The site on this target, an RNA polymerase sigma-70 region 4 domain-containing protein from Bacillaceae, poses a problem of mixed chemistry. Its mostly helical surface sets leucines and aromatic rings among charged and polar groups, so a binder has to cover nonpolar side chains without leaving the polar ones cut off from water or a partner. The candidate is a minibinder of 66 residues with three helices. All structures and binding effects here, however plausible, are predicted rather than measured.

Target sequence: MDNAEGVKTLLSDYPKFVSRKRLGEYEAAEVLLDLHNALELADLTDRQREAIRLVYFEDLTQAEAGKRMGIAKQNVEAYISNAARKIAGIYYYWAGHGEGYSTGGRING

Starting binder sequence: GPPPPPPLTPEAMRAYYKLIIVPGPFTDAELDGVEWFIDFVAARSDDPRVRGIVERTRERIARARA

In silico complex, binder last:
Amino acid sequence: MDNAEGVKTLLSDYPKFVSRKRLGEYEAAEVLLDLHNALELADLTDRQREAIRLVYFEDLTQAEAGKRMGIAKQNVEAYISNAARKIAGIYYYWAGHGEGYSTGGRING
Amino acid sequence: GPPPPPPLTPEAMRAYYKLIIVPGPFTDAELDGVEWFIDFVAARSDDPRVRGIVERTRERIARARA
Repeated sequence: MDNAEGVKTLLSDYPKFVSRKRLGEYEAAEVLLDLHNALELADLTDRQREAIRLVYFEDLTQAEAGKRMGIAKQNVEAYISNAARKIAGIYYYWAGHGEGYSTGGRING
Repeated sequence: GPPPPPPLTPEAMRAYYKLIIVPGPFTDAELDGVEWFIDFVAARSDDPRVRGIVERTRERIARARA
């Protein structure tokens, strides 16, 4: 299974995914802490951040994002895939660390 | 008495991720939702790591509103 594809789906619909777990008030602090750490530890580059913004938060296609960034579509795809792999390595480790659960995903680099 | 806590919504979580990942732009509704979420968390946690994240997030919200 390609956890990077799972992360791309989570980036587009993560709030819906998390809300399905019916987070309670006392769990919110742990969710914030683990998610903040996953995003911070992923150490995304400026190019990776810009590609995510254009594709997932401004809903551009990768081709449109490439035009905006002055690069080829394939380079946009690579930035997103590399970002997704960074996040997946930390996020799925967090989800399996413990307490919780095995999520619907598995870590497979 | 104090108002009941609003539920954690998908929109607030998405806005929080956006605030961490990208510089903007943000709507007022997005920033209000994130601010409410981090205030909700701060009221219920004494963890110094959570406090640090909350303070940093408030600074990010302030910059986005400026």

Each mutant is compared with the parent sequence, meaning the best design so far. At the outset this is the starting binder, which has no reliably predicted position on the target.

The first mutant combines R14V and F37M, and it ranks worse. Binder helix 1 trades a long, positively charged arginine for a short, branched valine, while helix 2 trades an aromatic ring for a flexible methionine. Neither parent nor mutant docks convincingly, so contacts cannot explain the decline, and neither edit can be blamed alone. Both are dropped.

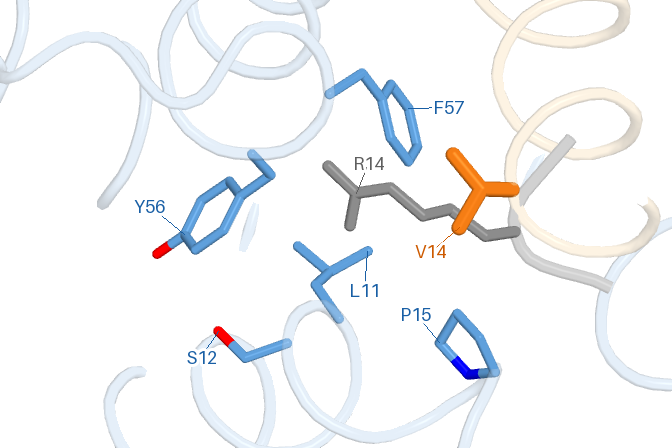
The R14V edit, with the old side chain in gray, the new one in orange, and target residues including Leu11, Tyr56 and Phe57 in blue. Dashes in these pictures mark polar contacts in a single prediction; the description keeps to bonds found in a majority of the models.

F37L on its own leaves the ranking about where it was. Leucine keeps this helix 2 position hydrophobic but is smaller than phenylalanine and lacks its flat face. With the binder's placement still uncertain, the tie says little about what the position would need in a formed interface. The parent sequence keeps Phe37.

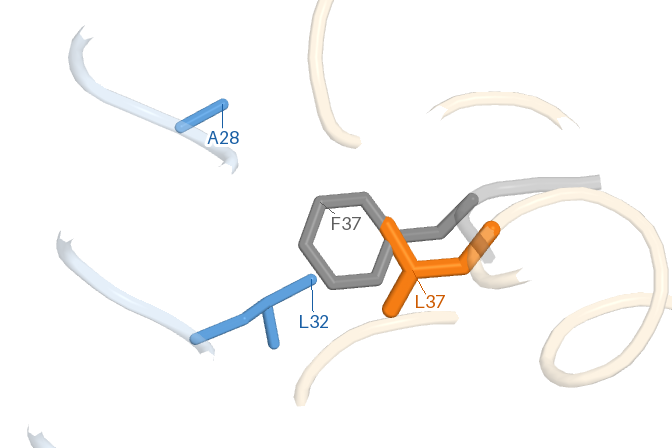
The F37L edit, shown with target Ala28 and Leu32.

For Y16H together with K18I, the predicted effect is negative. Both edits lie in binder helix 1, where one replaces a phenol with a smaller imidazole and the other replaces a charged side chain with a branched hydrocarbon. There is no dependable binding mode before or after, so the cause stays open and the pair is discarded.

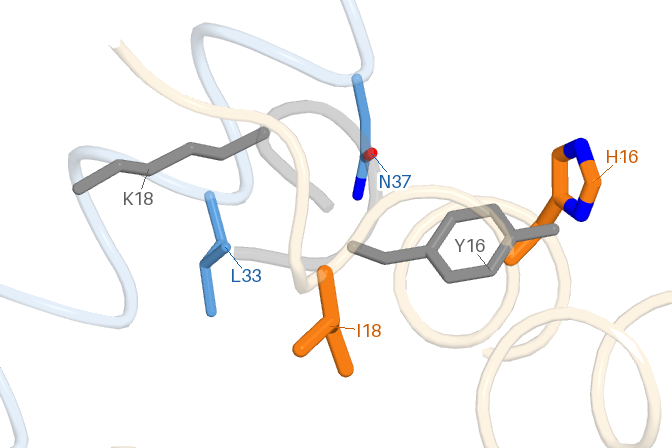
The Y16H and K18I edits, with the old binder laid onto the new pose and target Leu33 and Asn37 drawn.

The I53V mutant ranks about level with the parent sequence. It shortens a side chain in binder helix 3 by one carbon and keeps its branched, nonpolar character. The complex remains unresolved, and Ile53 stays.

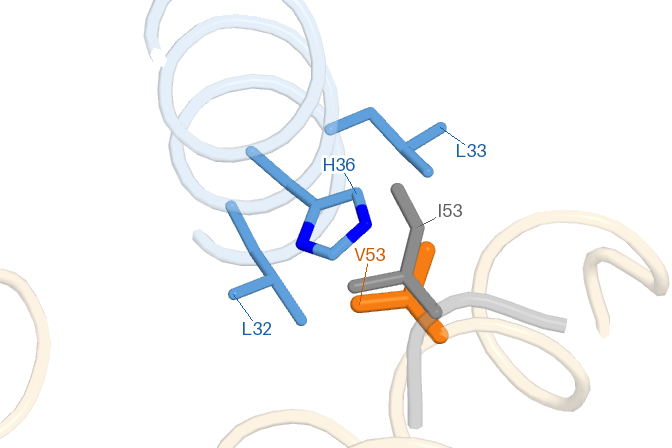
The I53V edit, shown with target Leu32, Leu33 and His36.

Pairing V54I with R56Y makes no appreciable difference. Binder helix 3 receives a slightly larger hydrophobic residue at position 54 and an aromatic ring in place of a positive charge at position 56. The added nonpolar surface does not settle the binder onto the target, and neither edit is kept.

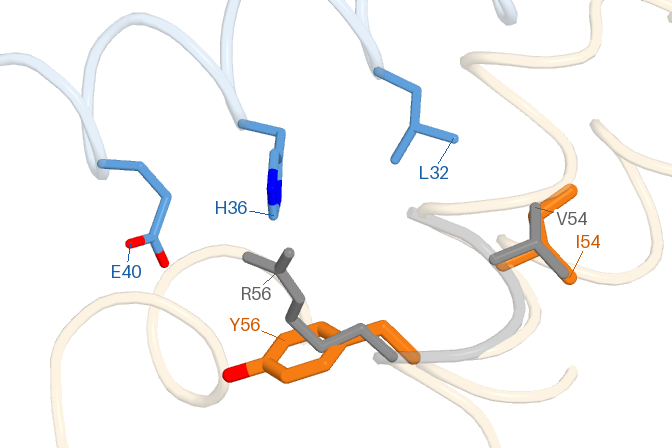
The V54I and R56Y edits, shown with target Leu32, His36 and Glu40.

With I21K, the design ranks worse. A hydrophobic side chain at the end of binder helix 1 becomes a charged one. Lysine is costly to bury, so one possible reading is that this position needs to be shielded from water, but neither sequence gives contacts trustworthy enough to confirm it. Ile21 is retained.

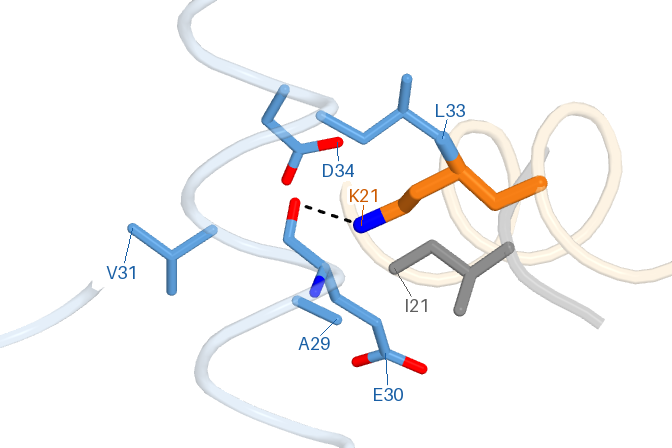
The I21K edit, with the old binder superposed on the new pose and target residues including Glu30, Leu33 and Asp34 drawn.

M13I and R44K together have an essentially neutral predicted effect. Both are conservative: position 13 in binder helix 1 stays hydrophobic, and position 44 in helix 2 stays positive. The binder still finds no well-defined place on the target, and the parent sequence is unchanged.

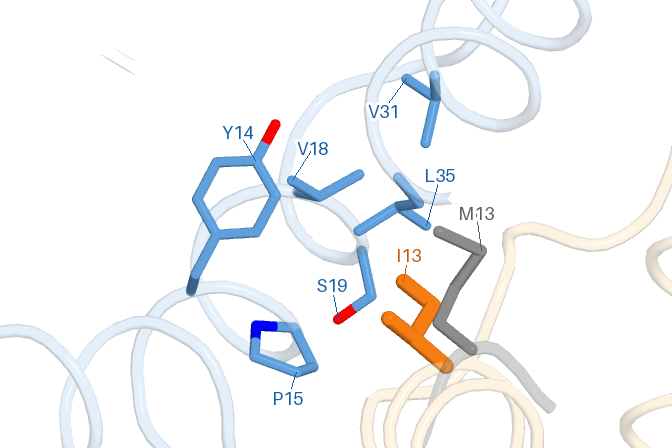
The M13I edit, shown with target residues including Tyr14, Val18, Val31 and Leu35.

The mutant carrying I53L and V54E ranks about the same as its parent. In binder helix 3, the first edit moves a side-chain branch point and the second introduces a negative charge where there was a small hydrophobic group. Docking is uncertain in both cases, leaving no contacts to interpret, and the edits are set aside.

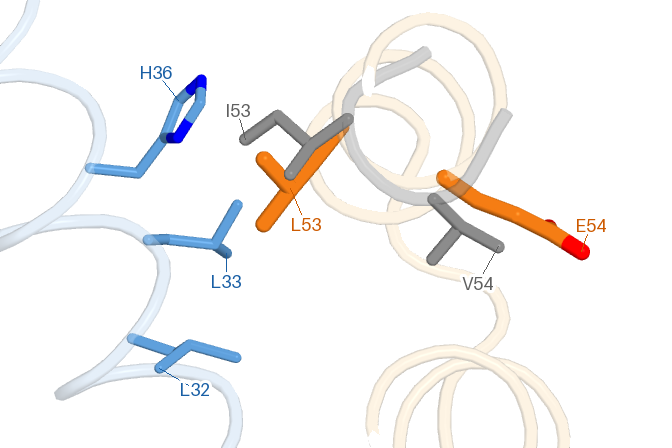
The I53L and V54E edits, shown with target Leu32, Leu33 and His36.

K18M ranks better, and this mutant becomes the parent sequence. The binder now adopts a credible pose, in which Met18 of helix 1 rests against target Phe57. Methionine has roughly the reach of lysine without the charge, and its polarizable thioether suits an aromatic neighbor. That may help helix 1 settle in this sequence, although the earlier uncertainty about the pose prevents a direct comparison of contacts. Isoleucine at this position was tried only alongside Y16H, so its own effect is unknown.

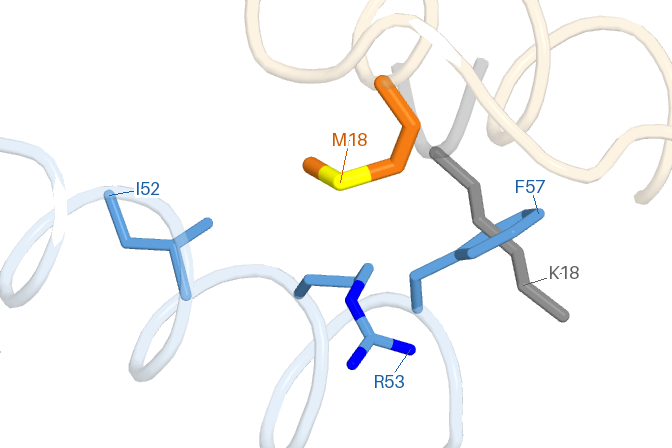
The K18M edit, shown with target Ile52, Arg53 and Phe57.

The predicted effect of T57I is strongly negative. In the parent sequence, Thr57 of binder helix 3 only grazes target His36, yet with isoleucine there the whole binder loses its defined placement. The edit swaps a hydroxyl for an ethyl group, which could crowd the interface or disturb the packing of the binder's own helices. So slight a contact does not by itself explain so large a loss. Thr57 stays.

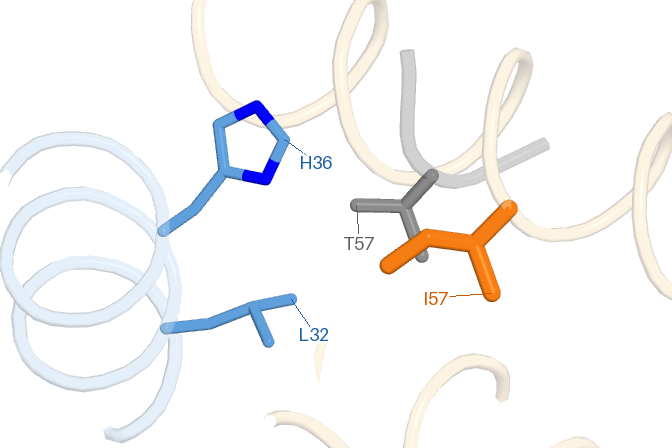
The T57I edit, shown with target Leu32 and His36.

F37V ranks far worse. Phe37 reaches from binder helix 2 to target Ala29 and Leu32, a nonpolar patch well suited to a broad ring, and the valine mutant can no longer be placed reliably. Valine is probably too short to fill that space, and it is also a poorer helix former. The earlier tie with leucine came before there was a defined interface to lose, so it does not show that a smaller residue would serve here. The edit is rejected.

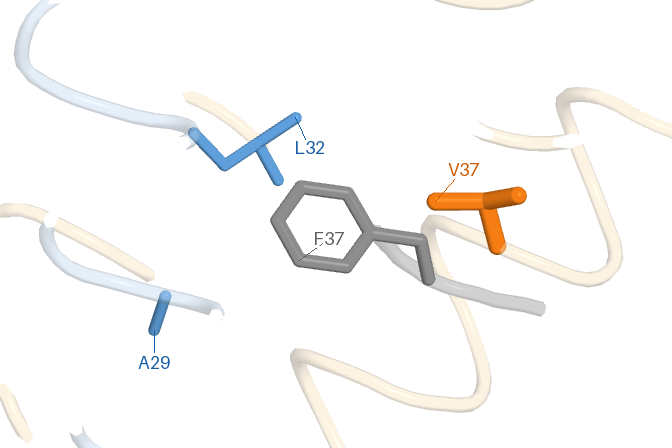
The F37V edit, shown with target Ala29 and Leu32.

Y16A produces a large drop in ranking. Tyr16 in binder helix 1 lies against target Leu32 and His36 and also forms a hydrogen bond with that histidine. Alanine removes both ring and hydroxyl, and the predicted complex becomes uncertain again. Tyrosine seems to fit because it serves a nonpolar and a polar neighbor at once. The earlier decline of the mutant containing Y16H is compatible with this reading, without proving it. The parent sequence keeps Tyr16.

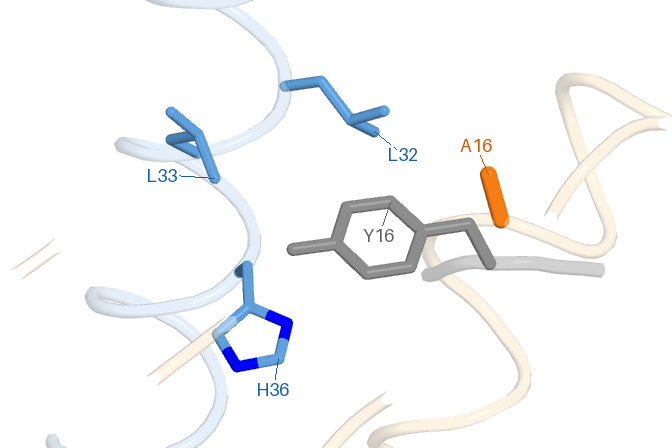
The Y16A edit, shown with target Leu32, Leu33 and His36.

L19F has a positive predicted effect and is carried forward. Neither leucine nor phenylalanine at this helix 1 position keeps up any contact with the target, and the differences appear elsewhere. Binder Tyr16 now meets target Leu33, binder Tyr17 gains a hydrogen bond to the backbone of target Leu10, and binder Phe40 settles against target Ala29. Meanwhile, a backbone hydrogen bond between binder Arg44 and target Asn108 disappears, as does the contact of binder Arg49 with target Tyr101. The larger ring may adjust how the binder's helices sit together, which would make its benefit indirect.

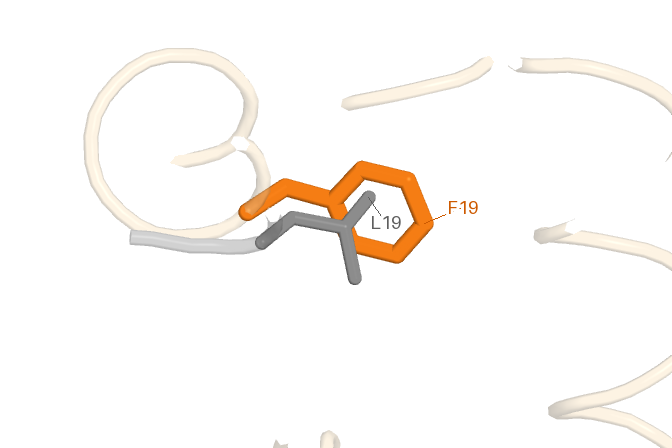
The L19F edit, with no target residue near enough to be drawn.

Y17M combined with M18K ranks better, and both helix 1 edits enter the parent sequence. Binder Tyr17 had hydrogen bonds to the backbone of target Leu10 and Leu11, with its ring among target Leu11, Tyr14, Leu32, Leu35 and Phe57. Met17 gives up those bonds and nestles among target Leu10, Leu11, Leu32, Leu35 and Phe57. The restored Lys18 touches target Phe57 just as methionine did, so that contact does not require an uncharged residue.

Nearby, binder Met13 gains contact with target Leu32, and binder Arg14 lies against target Phe57 while hydrogen bonding to the backbone of target Tyr56. Binder Tyr16 loses its packing against target Leu33 and His36. A flexible methionine may fit the leucine-rich hollow better than a rigid ring, but the edits arrive together and the gain belongs to the pair.

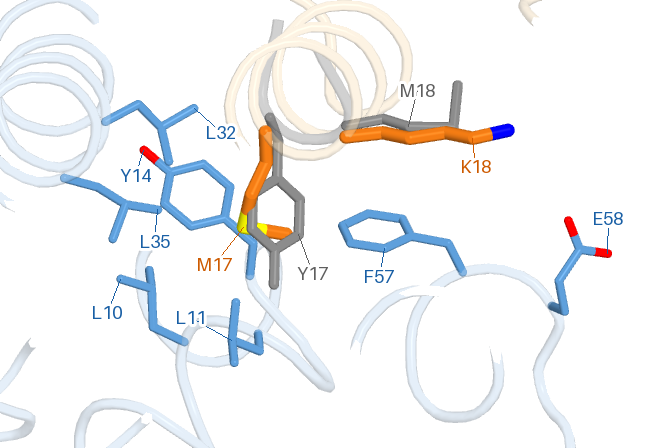
The Y17M and M18K edits, shown with target residues including Leu10, Leu11, Tyr14, Leu32, Leu35 and Phe57.

For P7R with M13E, the predicted effect is positive, and the mutant takes over as the parent sequence. Pro7, in the binder's opening loop, only brushes target Glu25, whereas Arg7 forms a salt bridge with it. In helix 1, Glu13 lies against target Tyr14 and Leu32 as Met13 did, presumably using its methylene groups while the carboxylate stays near water. The new charge pair is an appealing explanation, although neither edit is tested alone.

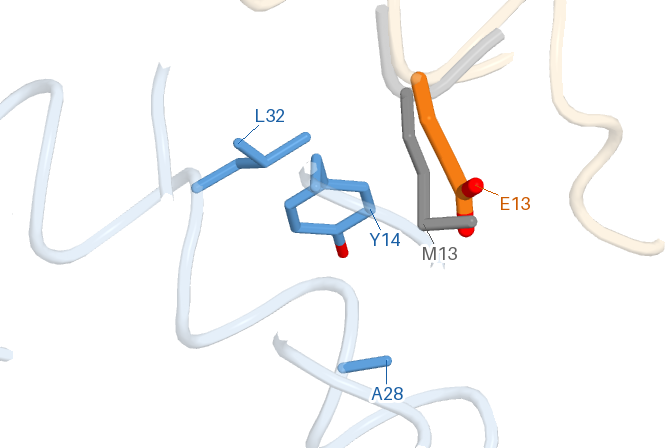
The M13E edit, shown with target Tyr14, Ala28 and Leu32.

The F40I mutant ranks worse. Phe40 in binder helix 2 covers target Glu25, Tyr26 and Ala29, while isoleucine makes no lasting contact with the target. Other interactions appear: binder Arg44 hydrogen bonds to target Tyr26, and binder Ser45 and Asp47 touch target Ile107 and Gly105, respectively. These apparently do not make up for the reach and flat surface of the ring, and Phe40 is retained.

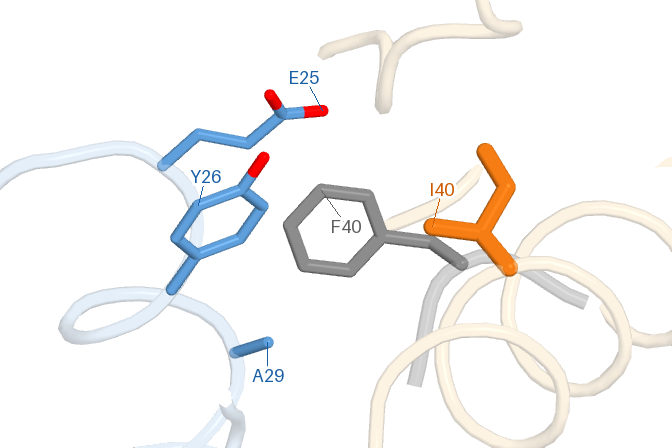
The F40I edit, shown with target Glu25, Tyr26 and Ala29.

The best design overall is the parent sequence established by P7R and M13E. It differs from the start by P7R, M13E, Y17M and L19F, with position 18 back at lysine. It ranks far better than the starting binder, and its interface is predicted with confidence.

Final binder sequence: GPPPPPRLTPEAERAYMKFIIVPGPFTDAELDGVEWFIDFVAARSDDPRVRGIVERTRERIARARA

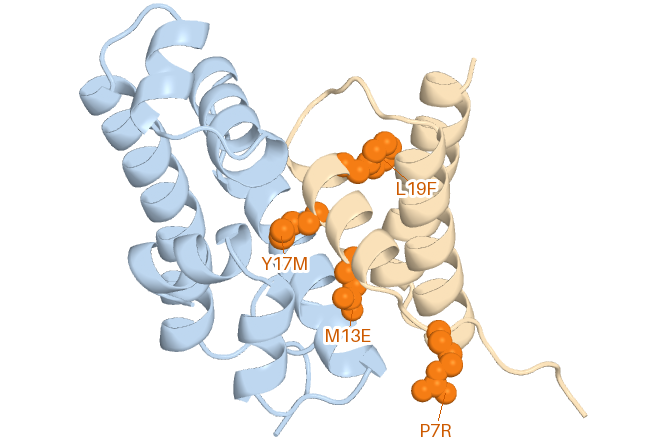
The whole final complex, with the target in pale blue, the binder in pale orange and the side chains that differ from the start as orange spheres.

The predictions favor a binder whose first helix covers the target's leucines and aromatic rings. Binder position 17 suits a flexible hydrophobic residue, with methionine lying among target Leu11, Tyr14, Leu32, Leu35 and Phe57 in the final model. Position 16 favors tyrosine, which here rests against target Leu32 and His36 and hydrogen bonds to the latter. Binder Ile20 and Ile21 extend the nonpolar surface toward target Leu39, with Ile21 also reaching Ile52 and Phe57. Long charged side chains are accommodated at binder positions 13, 14 and 18, and phenylalanine is preferred to leucine at 19 despite lying outside the interface.

On binder helix 2, the predictions favor aromatic rings at positions 37 and 40, around target Ala29, with nonpolar Val41 and Ile53 of helix 3 covering target Leu33. Positive side chains complement the target's acids, pairing binder Arg7 with Glu25 and binder Arg56 with Glu40, though neither pairing is tested in isolation. The changes to avoid are alanine in place of binder Tyr16, smaller branched residues in place of Phe37 or Phe40 (valine and isoleucine, respectively), isoleucine in place of Thr57 and, on less structural evidence, lysine in place of Ile21.